# Substitutions in a minibinder designed against Cmr5

The target is the CRISPR type III-B/RAMP module-associated protein Cmr5 from Cyanophyceae.

Target sequence: MLKLDTRYFSQFAYTGLEEVKKTVDEENYKKATSIVQGLPSYISTWGLHRLCGDGIKYAQTKSENTKYKGQVYQEFLKTLQSLSKVDFNDQCPQTLIKMDLTIYTGLNRLAIELAREWSFWAPAILGEAEET

Starting binder sequence: SVDESADRWRAAVRETKSPVVLLAYLLFAFENGRPKEAAKFYEDIRSGLSPEDLSLVKPVAEAVKRAAQ

Predicted starting complex, target first:
């Protein structure tokens, strides 16, 4: 595995996770850590367009047990927008689905690196991962 | 082939001028054992990148340059 000096990504990760902390109810912090630590695998398997769709789905759920998942996904996508300066709409999966394939591929590769950085910082900010 | 894919990636970087496309190329080249050509390409184009774009790609670019030594 490539070993990166990730300090530039760290500042975006820390800021994004602080926003998660403001948004997610405290009782779900450790579950949010678990969701964050699954993001690298999720994105490498399913891609950002599926993450965007799941983010909307969970954010609109009536279930308070799972709403925090949408909050995590949506905040990650906002962090990715800030980091990448790539123009997509995190509330509209079509903007990722119709994106130029080369740009989309680059964005997904960056997103995986950001998600690894989020996974590193999440325990320090939200607490050790807890079963979801 | 690896050579054909690398040619396409480099062309895509030049056409798009996108730091995320450059990052994807650098990772591709590293993963396929081509760190020397990736490092050379990066040095050829880095002067045209904004400081923000350089910060985005620098973690990967530095690892590629280290592998090229």
């Amino acid at each position: 595995m490539l070993k990166l000096d990730t300090r530039y990504f760290s500042q975006f990760a820390y800021t994004g996770l602080e926003e998660v902390k403001k948004t997610v109810d405290e009782e779900n912090y450790k579950k949010a850590t678990s969701i964050v630590q699954g993001l690298p695998s999720y994105i490498s398997t399913w891609g950002l367009h599926r993450l965007c769709g799941d983010g909307i789905k969970y954010a609109q759920t009536k279930s308070e047990n799972t709403k925090y998942k949408g909050q995590v996904y949506q905040e990650f996508l906002k962090t990715l927008q800030s980091l990448s300066k790539v123009d997509f709409n995190d509330q509209c999966p079509q903007t990722l689905i119709k994106m130029d394939l080369t740009i989309y591929t680059g964005l997904n590769r960056l997103a995986i690196e950001l998600a690894r950085e989020w996974s590193f910082w999440a325990p320090a900010i939200l607490g050790e991962a807890e079963e979801t | 082939s690896v050579d054909e894919s690398a040619d396409r990636w480099r062309a895509a970087v030049r056409e798009t001028k996108s730091p995320v496309v450059l990052l994807a190329y650098l990772l591709f080249a590293f993963e396929n054992g081509r760190p020397k050509e990736a490092a050379k390409f990066y040095e050829d184009i880095r002067s045209g990148l904004s400081p923000e774009d350089l910060s985005l790609v620098k973690p990967v670019a530095e690892a590629v340059k280290r592998a090229a030594q």

All structures and effects on binding described here are a model's predictions, and none has been measured.

## Round 1: binder positions 20 and 55

Histidine in place of Val20, with methionine in place of Ser55, is predicted to weaken binding relative to the starting design. Val20, in helix 2, rests against the target's Val86 and Gly106, while Ser55, in helix 4, only grazes target Tyr8. The variant cannot be placed reliably on the target. The larger, more polar histidine may fit the valine's site poorly, but the two effects cannot be separated. The starting design remains the running best.

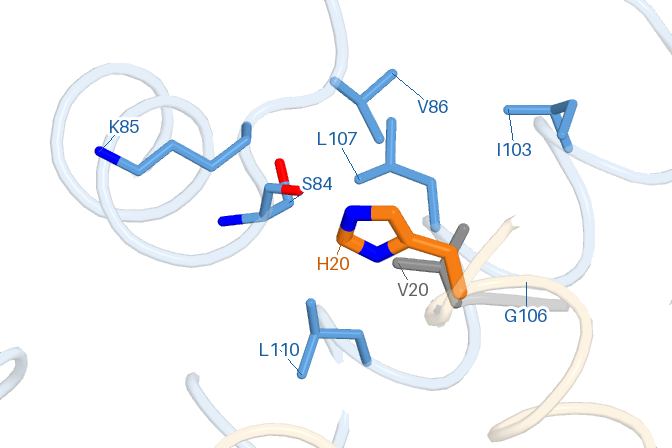
Histidine in place of Val20, overlaid on the earlier pose near target Val86 and Gly106, with the old side chain gray, the new one orange and target residues blue. These views use one predicted model apiece and draw its polar contacts as dashes; the description keeps to bonds found in a majority of the models.

## Round 2: binder positions 18 and 63

Glutamate in place of Ser18, with serine in place of Ala63, is computed to be favorable. In the loop before helix 2, Glu18 lies against target Ile103, which serine hardly reached, probably by using its longer aliphatic stem. Ser63, in helix 4, keeps alanine's faint contact with target Leu4 and also brushes Asp5.

Elsewhere, binder Trp9, Thr16 and Leu27 gain contacts with target Gly106, Thr102 and Phe9, respectively, while binder Val20, Leu23 and Leu56 lose theirs with Gly106, Leu110 and Leu83. Neither substitution can be credited alone, and both enter the running best.

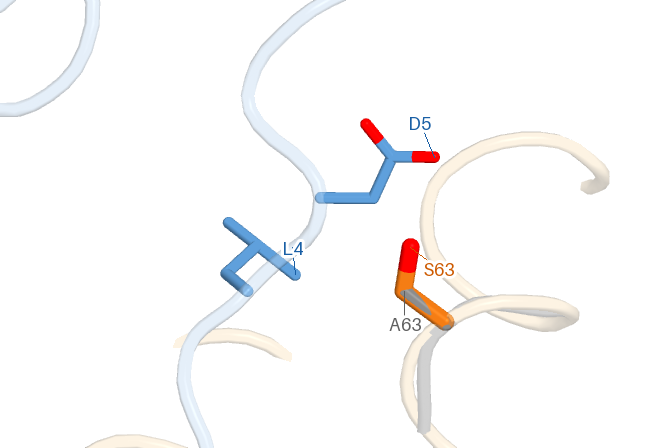
Serine in place of Ala63 near target Leu4 and Asp5, with the old binder overlaid on the new pose.

## Round 3: binder positions 20 and 21

Phenylalanine in place of Val20, with leucine in place of Val21, gives a large predicted loss. In the running best, these helix 2 valines cover neighboring target surfaces: Val20 meets Val86 and Leu107, and Val21 meets Thr102 and Ile103. The variant has no dependable binding mode. Both replacements are hydrophobic, so size or shape is the likelier problem, though either could be responsible.

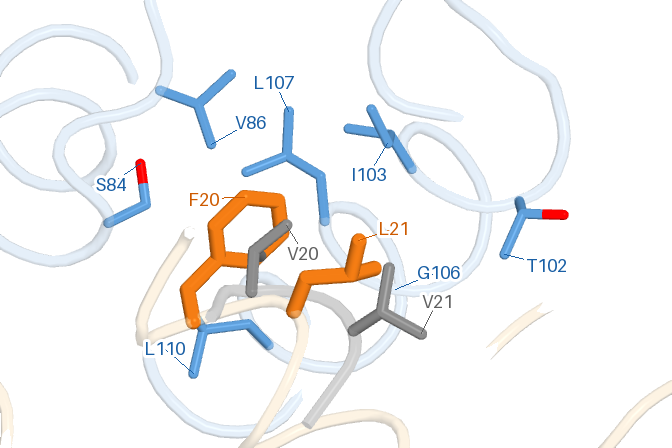
Phenylalanine in place of Val20 and leucine in place of Val21, with target Val86, Thr102, Ile103 and Leu107.

## Round 4: binder position 20

With lysine in place of Val20, the design is much less likely to bind, by the model. Valine's contacts with target Val86 and Leu107 give way to an uncertain placement of the whole binder. A long, charged side chain presumably cannot be accommodated among these nonpolar groups.

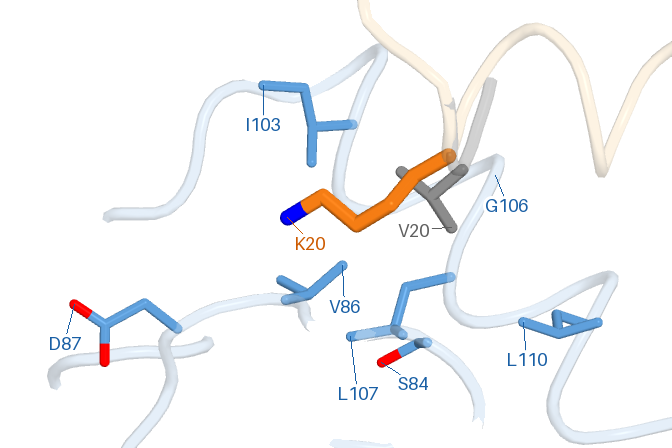
Lysine in place of Val20, overlaid on the earlier pose near target Val86 and Leu107.

## Round 5: binder position 31

Tyrosine in place of Glu31 is computed to be unfavorable. This helix 2 glutamate forms a salt bridge with target Arg109, which a neutral tyrosine cannot reproduce. The model finds no convincing arrangement for the variant, suggesting that the charge pair helps to position the binder.

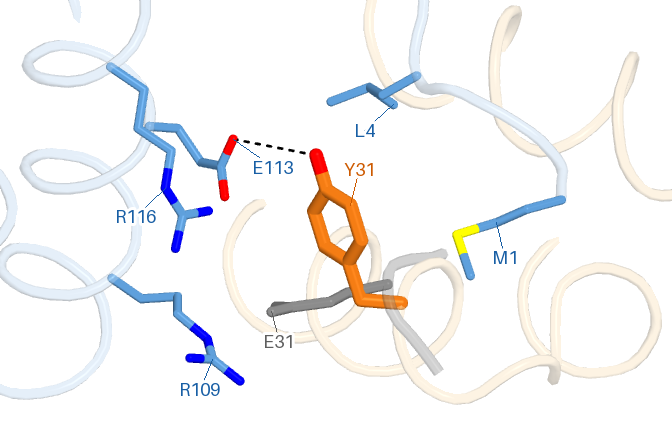
Tyrosine in place of Glu31, with target Leu4, Arg109, Glu113 and Arg116.

## Round 6: binder position 56

Histidine in place of Leu56 leaves predicted binding essentially unchanged. Either side chain extends from helix 4 to lie against target Lys85. A contact with a flexible lysine may demand little in shape or hydrophobicity. The running best keeps leucine.

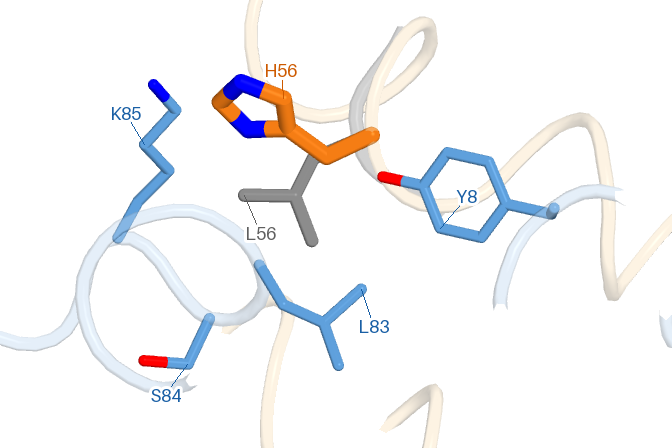
Histidine in place of Leu56, with target Tyr8, Leu83, Ser84 and Lys85.

## Round 7: binder positions 20 and 27

Tyrosine in place of Val20, with valine in place of Leu27, is predicted to weaken binding greatly. The original helix 2 residues engage separate parts of the target, Val20 at Val86 and Leu107, and Leu27 at Phe9 and Glu113. No trustworthy complex emerges for the variant. Tyrosine may crowd the first site and valine may underfill the second, but their shares of the loss are unknown.

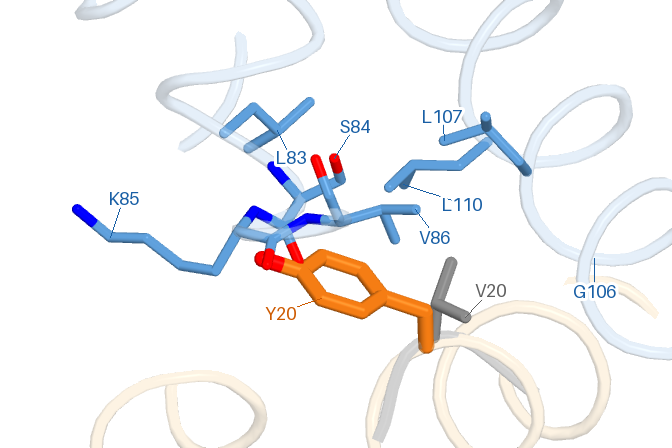
Tyrosine in place of Val20, overlaid on the earlier pose near target Val86, Leu107 and Leu110.

## Round 8: binder position 59

Leucine in place of Pro59 produces a predicted loss. Proline, in helix 4, sits against target Tyr8, and leucine keeps that contact while also reaching Arg7. Binder Leu23, Leu27 and Leu56 pick up target Leu110, Leu4 and Ser84, respectively. However, binder Trp9 and Ala24 lose target Gly106, and Val20 loses Leu107. Proline's compact ring or its constraint on the backbone may help to seat the binder.

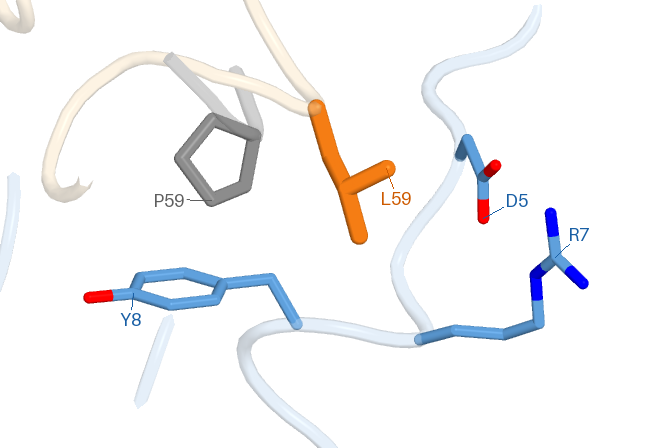
Leucine in place of Pro59, with target Asp5, Arg7 and Tyr8.

## Round 9: binder positions 18 and 31

Serine in place of Glu18, with tyrosine in place of Glu31, makes the design less likely to bind, by the model. The restored loop serine only skims target Ile103, although binder Thr16 now contacts that residue. Tyr31 settles against target Leu4 and Glu113 at the expense of the salt bridge to Arg109, and binder Arg66 loses its bridge to target Asp5. Tyrosine alone was unfavorable in round 5, so this result does not establish the value of Glu18.

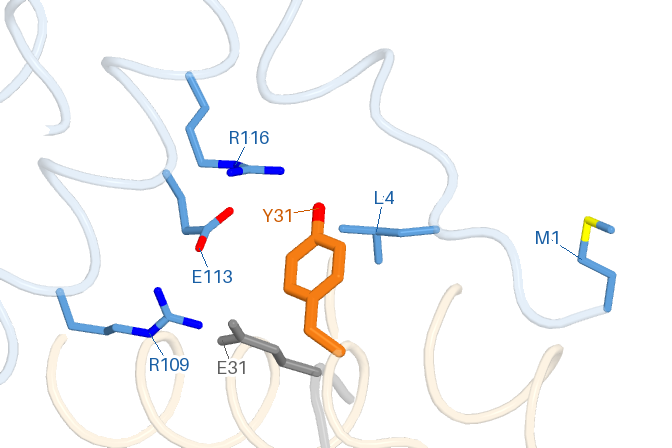
Tyrosine in place of Glu31, with target Leu4, Arg109 and Glu113.

## Round 10: binder positions 27 and 67

Arginine in place of Leu27, with valine in place of Ala67, is computed to be unfavorable. Leu27 contacts target Phe9 and Glu113, and Ala67, in helix 4, contacts target Leu2. The variant's position on the target is unresolved. Arginine could in principle pair with Glu113, but it also brings charge to a partly nonpolar site near target Arg109. The bulkier valine may contribute as well.

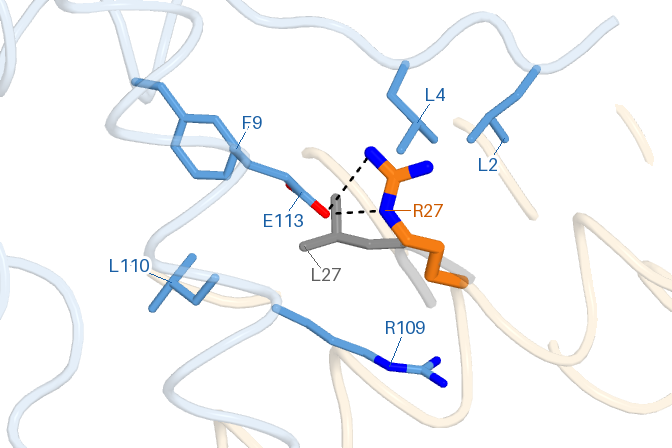
Arginine in place of Leu27, with target Leu4, Phe9, Arg109, Leu110 and Glu113.

## Round 11: binder position 20

A large predicted loss follows from serine in place of Val20. The model can no longer settle on a binding mode, and the small, polar serine probably cannot replace valine's hydrophobic contact with target Val86 and Leu107. Together with the lysine result, this suggests that the site needs nonpolar character as well as a suitable size.

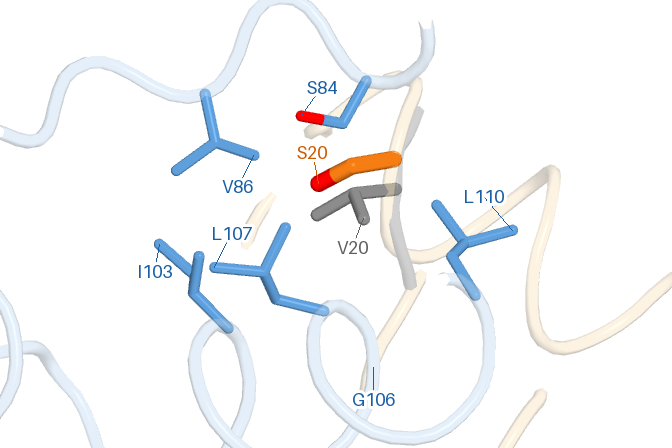
Serine in place of Val20, with target Val86, Gly106, Leu107 and Leu110.

## Round 12: binder position 30

Leucine in place of Phe30 is computed to be about neutral. From helix 2, phenylalanine spans target Leu2, Lys3 and Leu4, whereas leucine reaches only Leu4. Binder Leu27 and Val60 also gain contact with Leu4, and Leu27 loses target Phe9. Closer packing around Leu4 may offset the smaller footprint. The running best keeps phenylalanine.

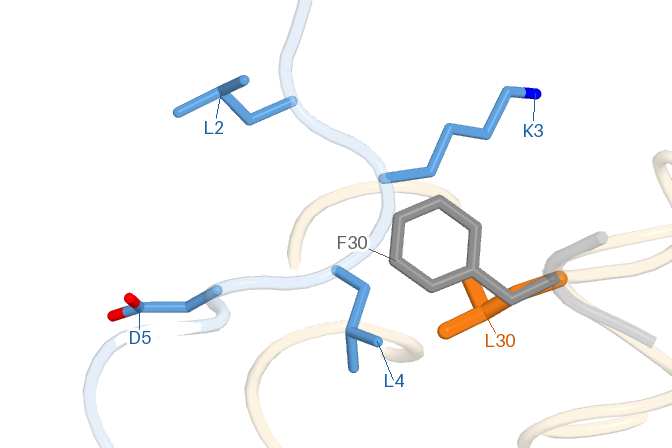
Leucine in place of Phe30, with target Leu2, Lys3, Leu4 and Asp5.

## Round 13: binder position 27

Proline in place of Leu27 is predicted to weaken binding severely. The substitution removes the side chain that meets target Phe9 and Glu113, and leaves the complex poorly defined. Proline also lacks a backbone amide hydrogen and probably distorts helix 2, which carries much of the interface.

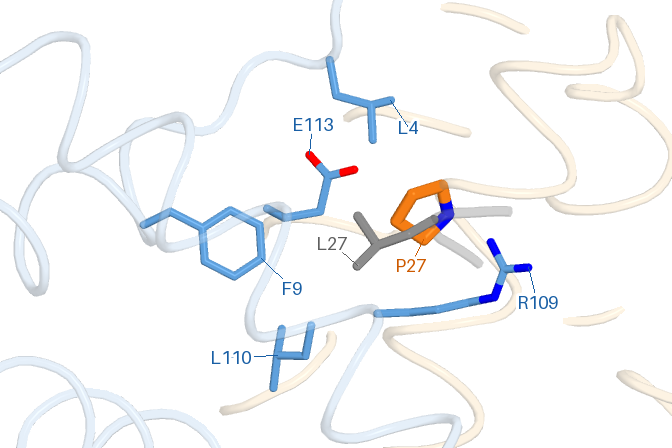
Proline in place of Leu27, with target Phe9, Arg109, Leu110 and Glu113.

## Round 14: binder positions 23 and 52

Glutamine in place of Leu23, with aspartate in place of Glu52, yields a predicted gain. Position 23, in helix 2, makes only marginal contact with target Leu110 before and after. Position 52, in helix 4, has no persistent target partner in either design. The contacts therefore do not explain the gain or assign it to one substitution. Both join the running best.

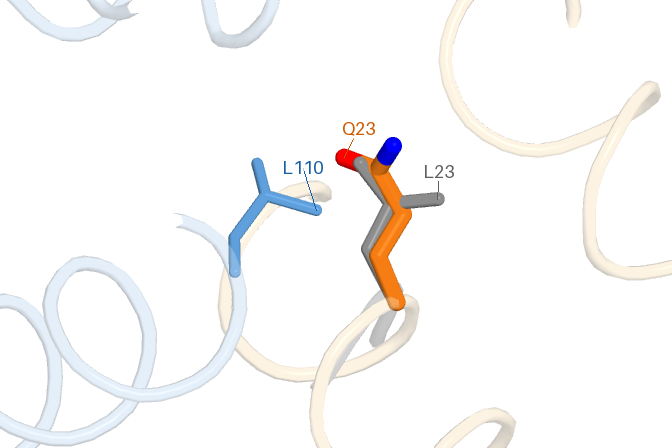
Glutamine in place of Leu23, with target Leu110.

## Round 15: binder position 59

Methionine in place of Pro59 is computed to be strongly unfavorable. Methionine retains the contact with target Tyr8 and extends to Asp5, while binder Gln23 and Phe30 gain contacts with target Leu110 and Leu2, respectively. These additions do not account for the loss. As with leucine in round 8, a longer hydrophobic side chain seems unable to replace proline's shape or backbone geometry.

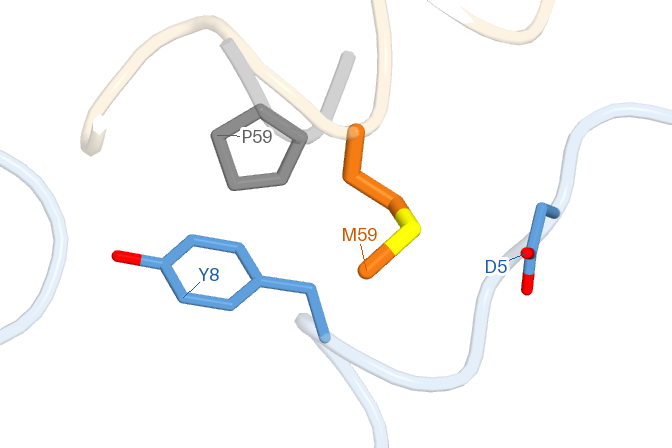
Methionine in place of Pro59, with target Asp5 and Tyr8.

## Round 16: binder position 19

Leucine in place of Pro19 is predicted to weaken binding. Proline, at the start of helix 2, has no lasting target contact, whereas leucine reaches target Lys85. Binder Val20 gains target Ser84, and Gln23 meets Leu110 and hydrogen-bonds to the backbone of Leu83. Meanwhile, binder Thr16 loses target Thr102, and Glu31 loses a salt bridge to target Arg116. Proline often suits the first turn of a helix, and its removal may shift helix 2 enough to outweigh the new contacts.

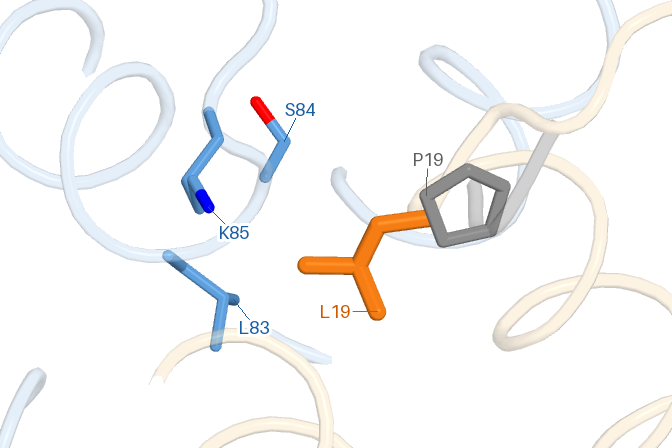
Leucine in place of Pro19, with target Leu83, Ser84 and Lys85.

## Round 17: binder position 12

With glycine in place of Ala12, the design is much more likely to bind, by the model. This helix 1 position only brushes target Thr102 in either form, but binder Thr16 gains contact with target Ile103, and Gln23 with Leu110. Glycine usually destabilizes helices, yet removing the methyl group here may let the binder settle more closely. The local contact alone does not explain so large an effect. Gly12 is carried into the running best.

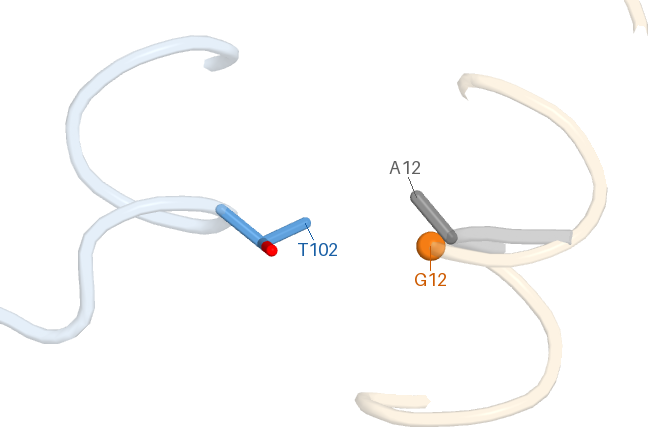
Glycine in place of Ala12, with target Thr102.

## Round 18: binder position 30

Leucine in place of Phe30, made in the updated running best, is predicted to strengthen binding. As in round 12, contact with target Leu2, Lys3 and Leu4 narrows to Leu4 alone. The substitution was neutral then, so its benefit appears to depend on the intervening changes at binder positions 12, 23 and 52, although the contacts do not show how. Leu30 is retained.

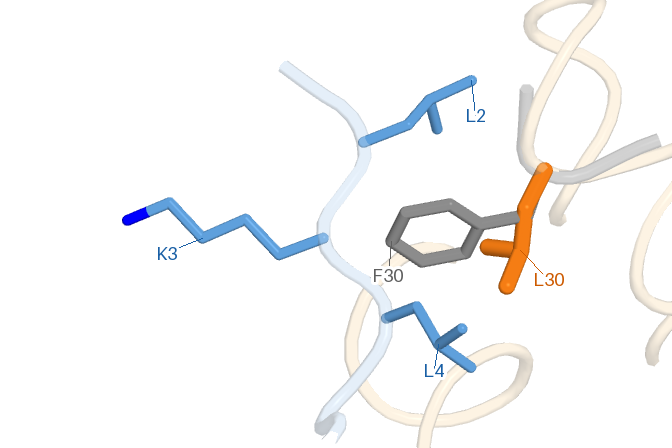
Leucine in place of Phe30, with target Leu2, Lys3 and Leu4.

## Round 19: binder position 63

Aspartate in place of Ser63 brings a large predicted loss. In the running best, serine lies against target Leu4 and hydrogen-bonds to the backbone of Asp5. Aspartate preserves both interactions but presses its negative charge close to that of Asp5, and binder Leu30 loses its contact with Leu4. Repulsion between the carboxylates is the likely cause. Serine stays.

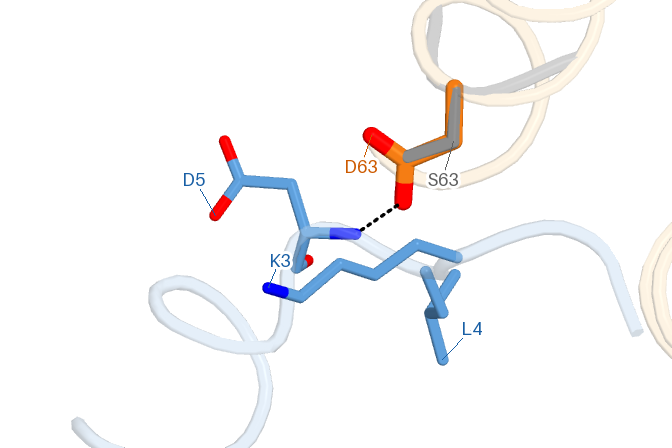
Aspartate in place of Ser63, with target Lys3, Leu4 and Asp5.

## The final design and what the predictions favor

The best design overall comes from round 18. It carries Gly12, Glu18, Gln23, Leu30, Asp52 and Ser63, has a confidently modelled interface, and is predicted to bind much more strongly than the starting design.

Final binder sequence: SVDESADRWRAGVRETKEPVVLQAYLLFALENGRPKEAAKFYEDIRSGLSPDDLSLVKPVAESVKRAAQ

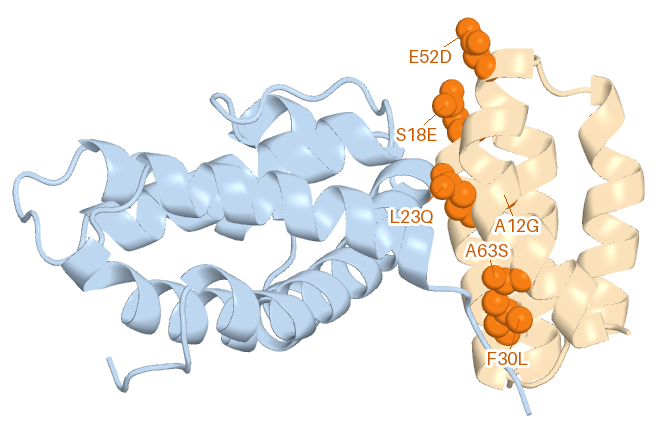
The final complex, with the target pale blue, the binder pale orange and side chains that differ from the start as orange spheres.

The predictions favor an intact helix 2 with modestly sized nonpolar side chains facing the target. Binder Val20 meets target Val86, Leu107 and Leu110, and every variant replacing it is a predicted loss. Binder Leu27 lies among target Leu4, Arg109, Leu110 and Glu113, and the acidic Glu31 pairs with Arg109. Binder Trp9, Thr16, Glu18, Val21 and Ala24 cover the target's helical surface from Thr102 to Arg109, with glycine preferred over alanine at nearby position 12.

Near the target's N terminus, the model favors binder Leu30 against Leu4 in the final sequence, Pro59 against Tyr8, and a small, uncharged hydrogen-bonding residue, Ser63, at the backbone of Asp5. Binder position 56 accepts leucine or histidine.

The predictions argue against charged, polar or probably bulky residues at binder position 20, proline at 27, loss of the acid at 31, and negative charge at 63. They also disfavor trading Pro19 or Pro59 for longer hydrophobic side chains, even when these reach more of the target.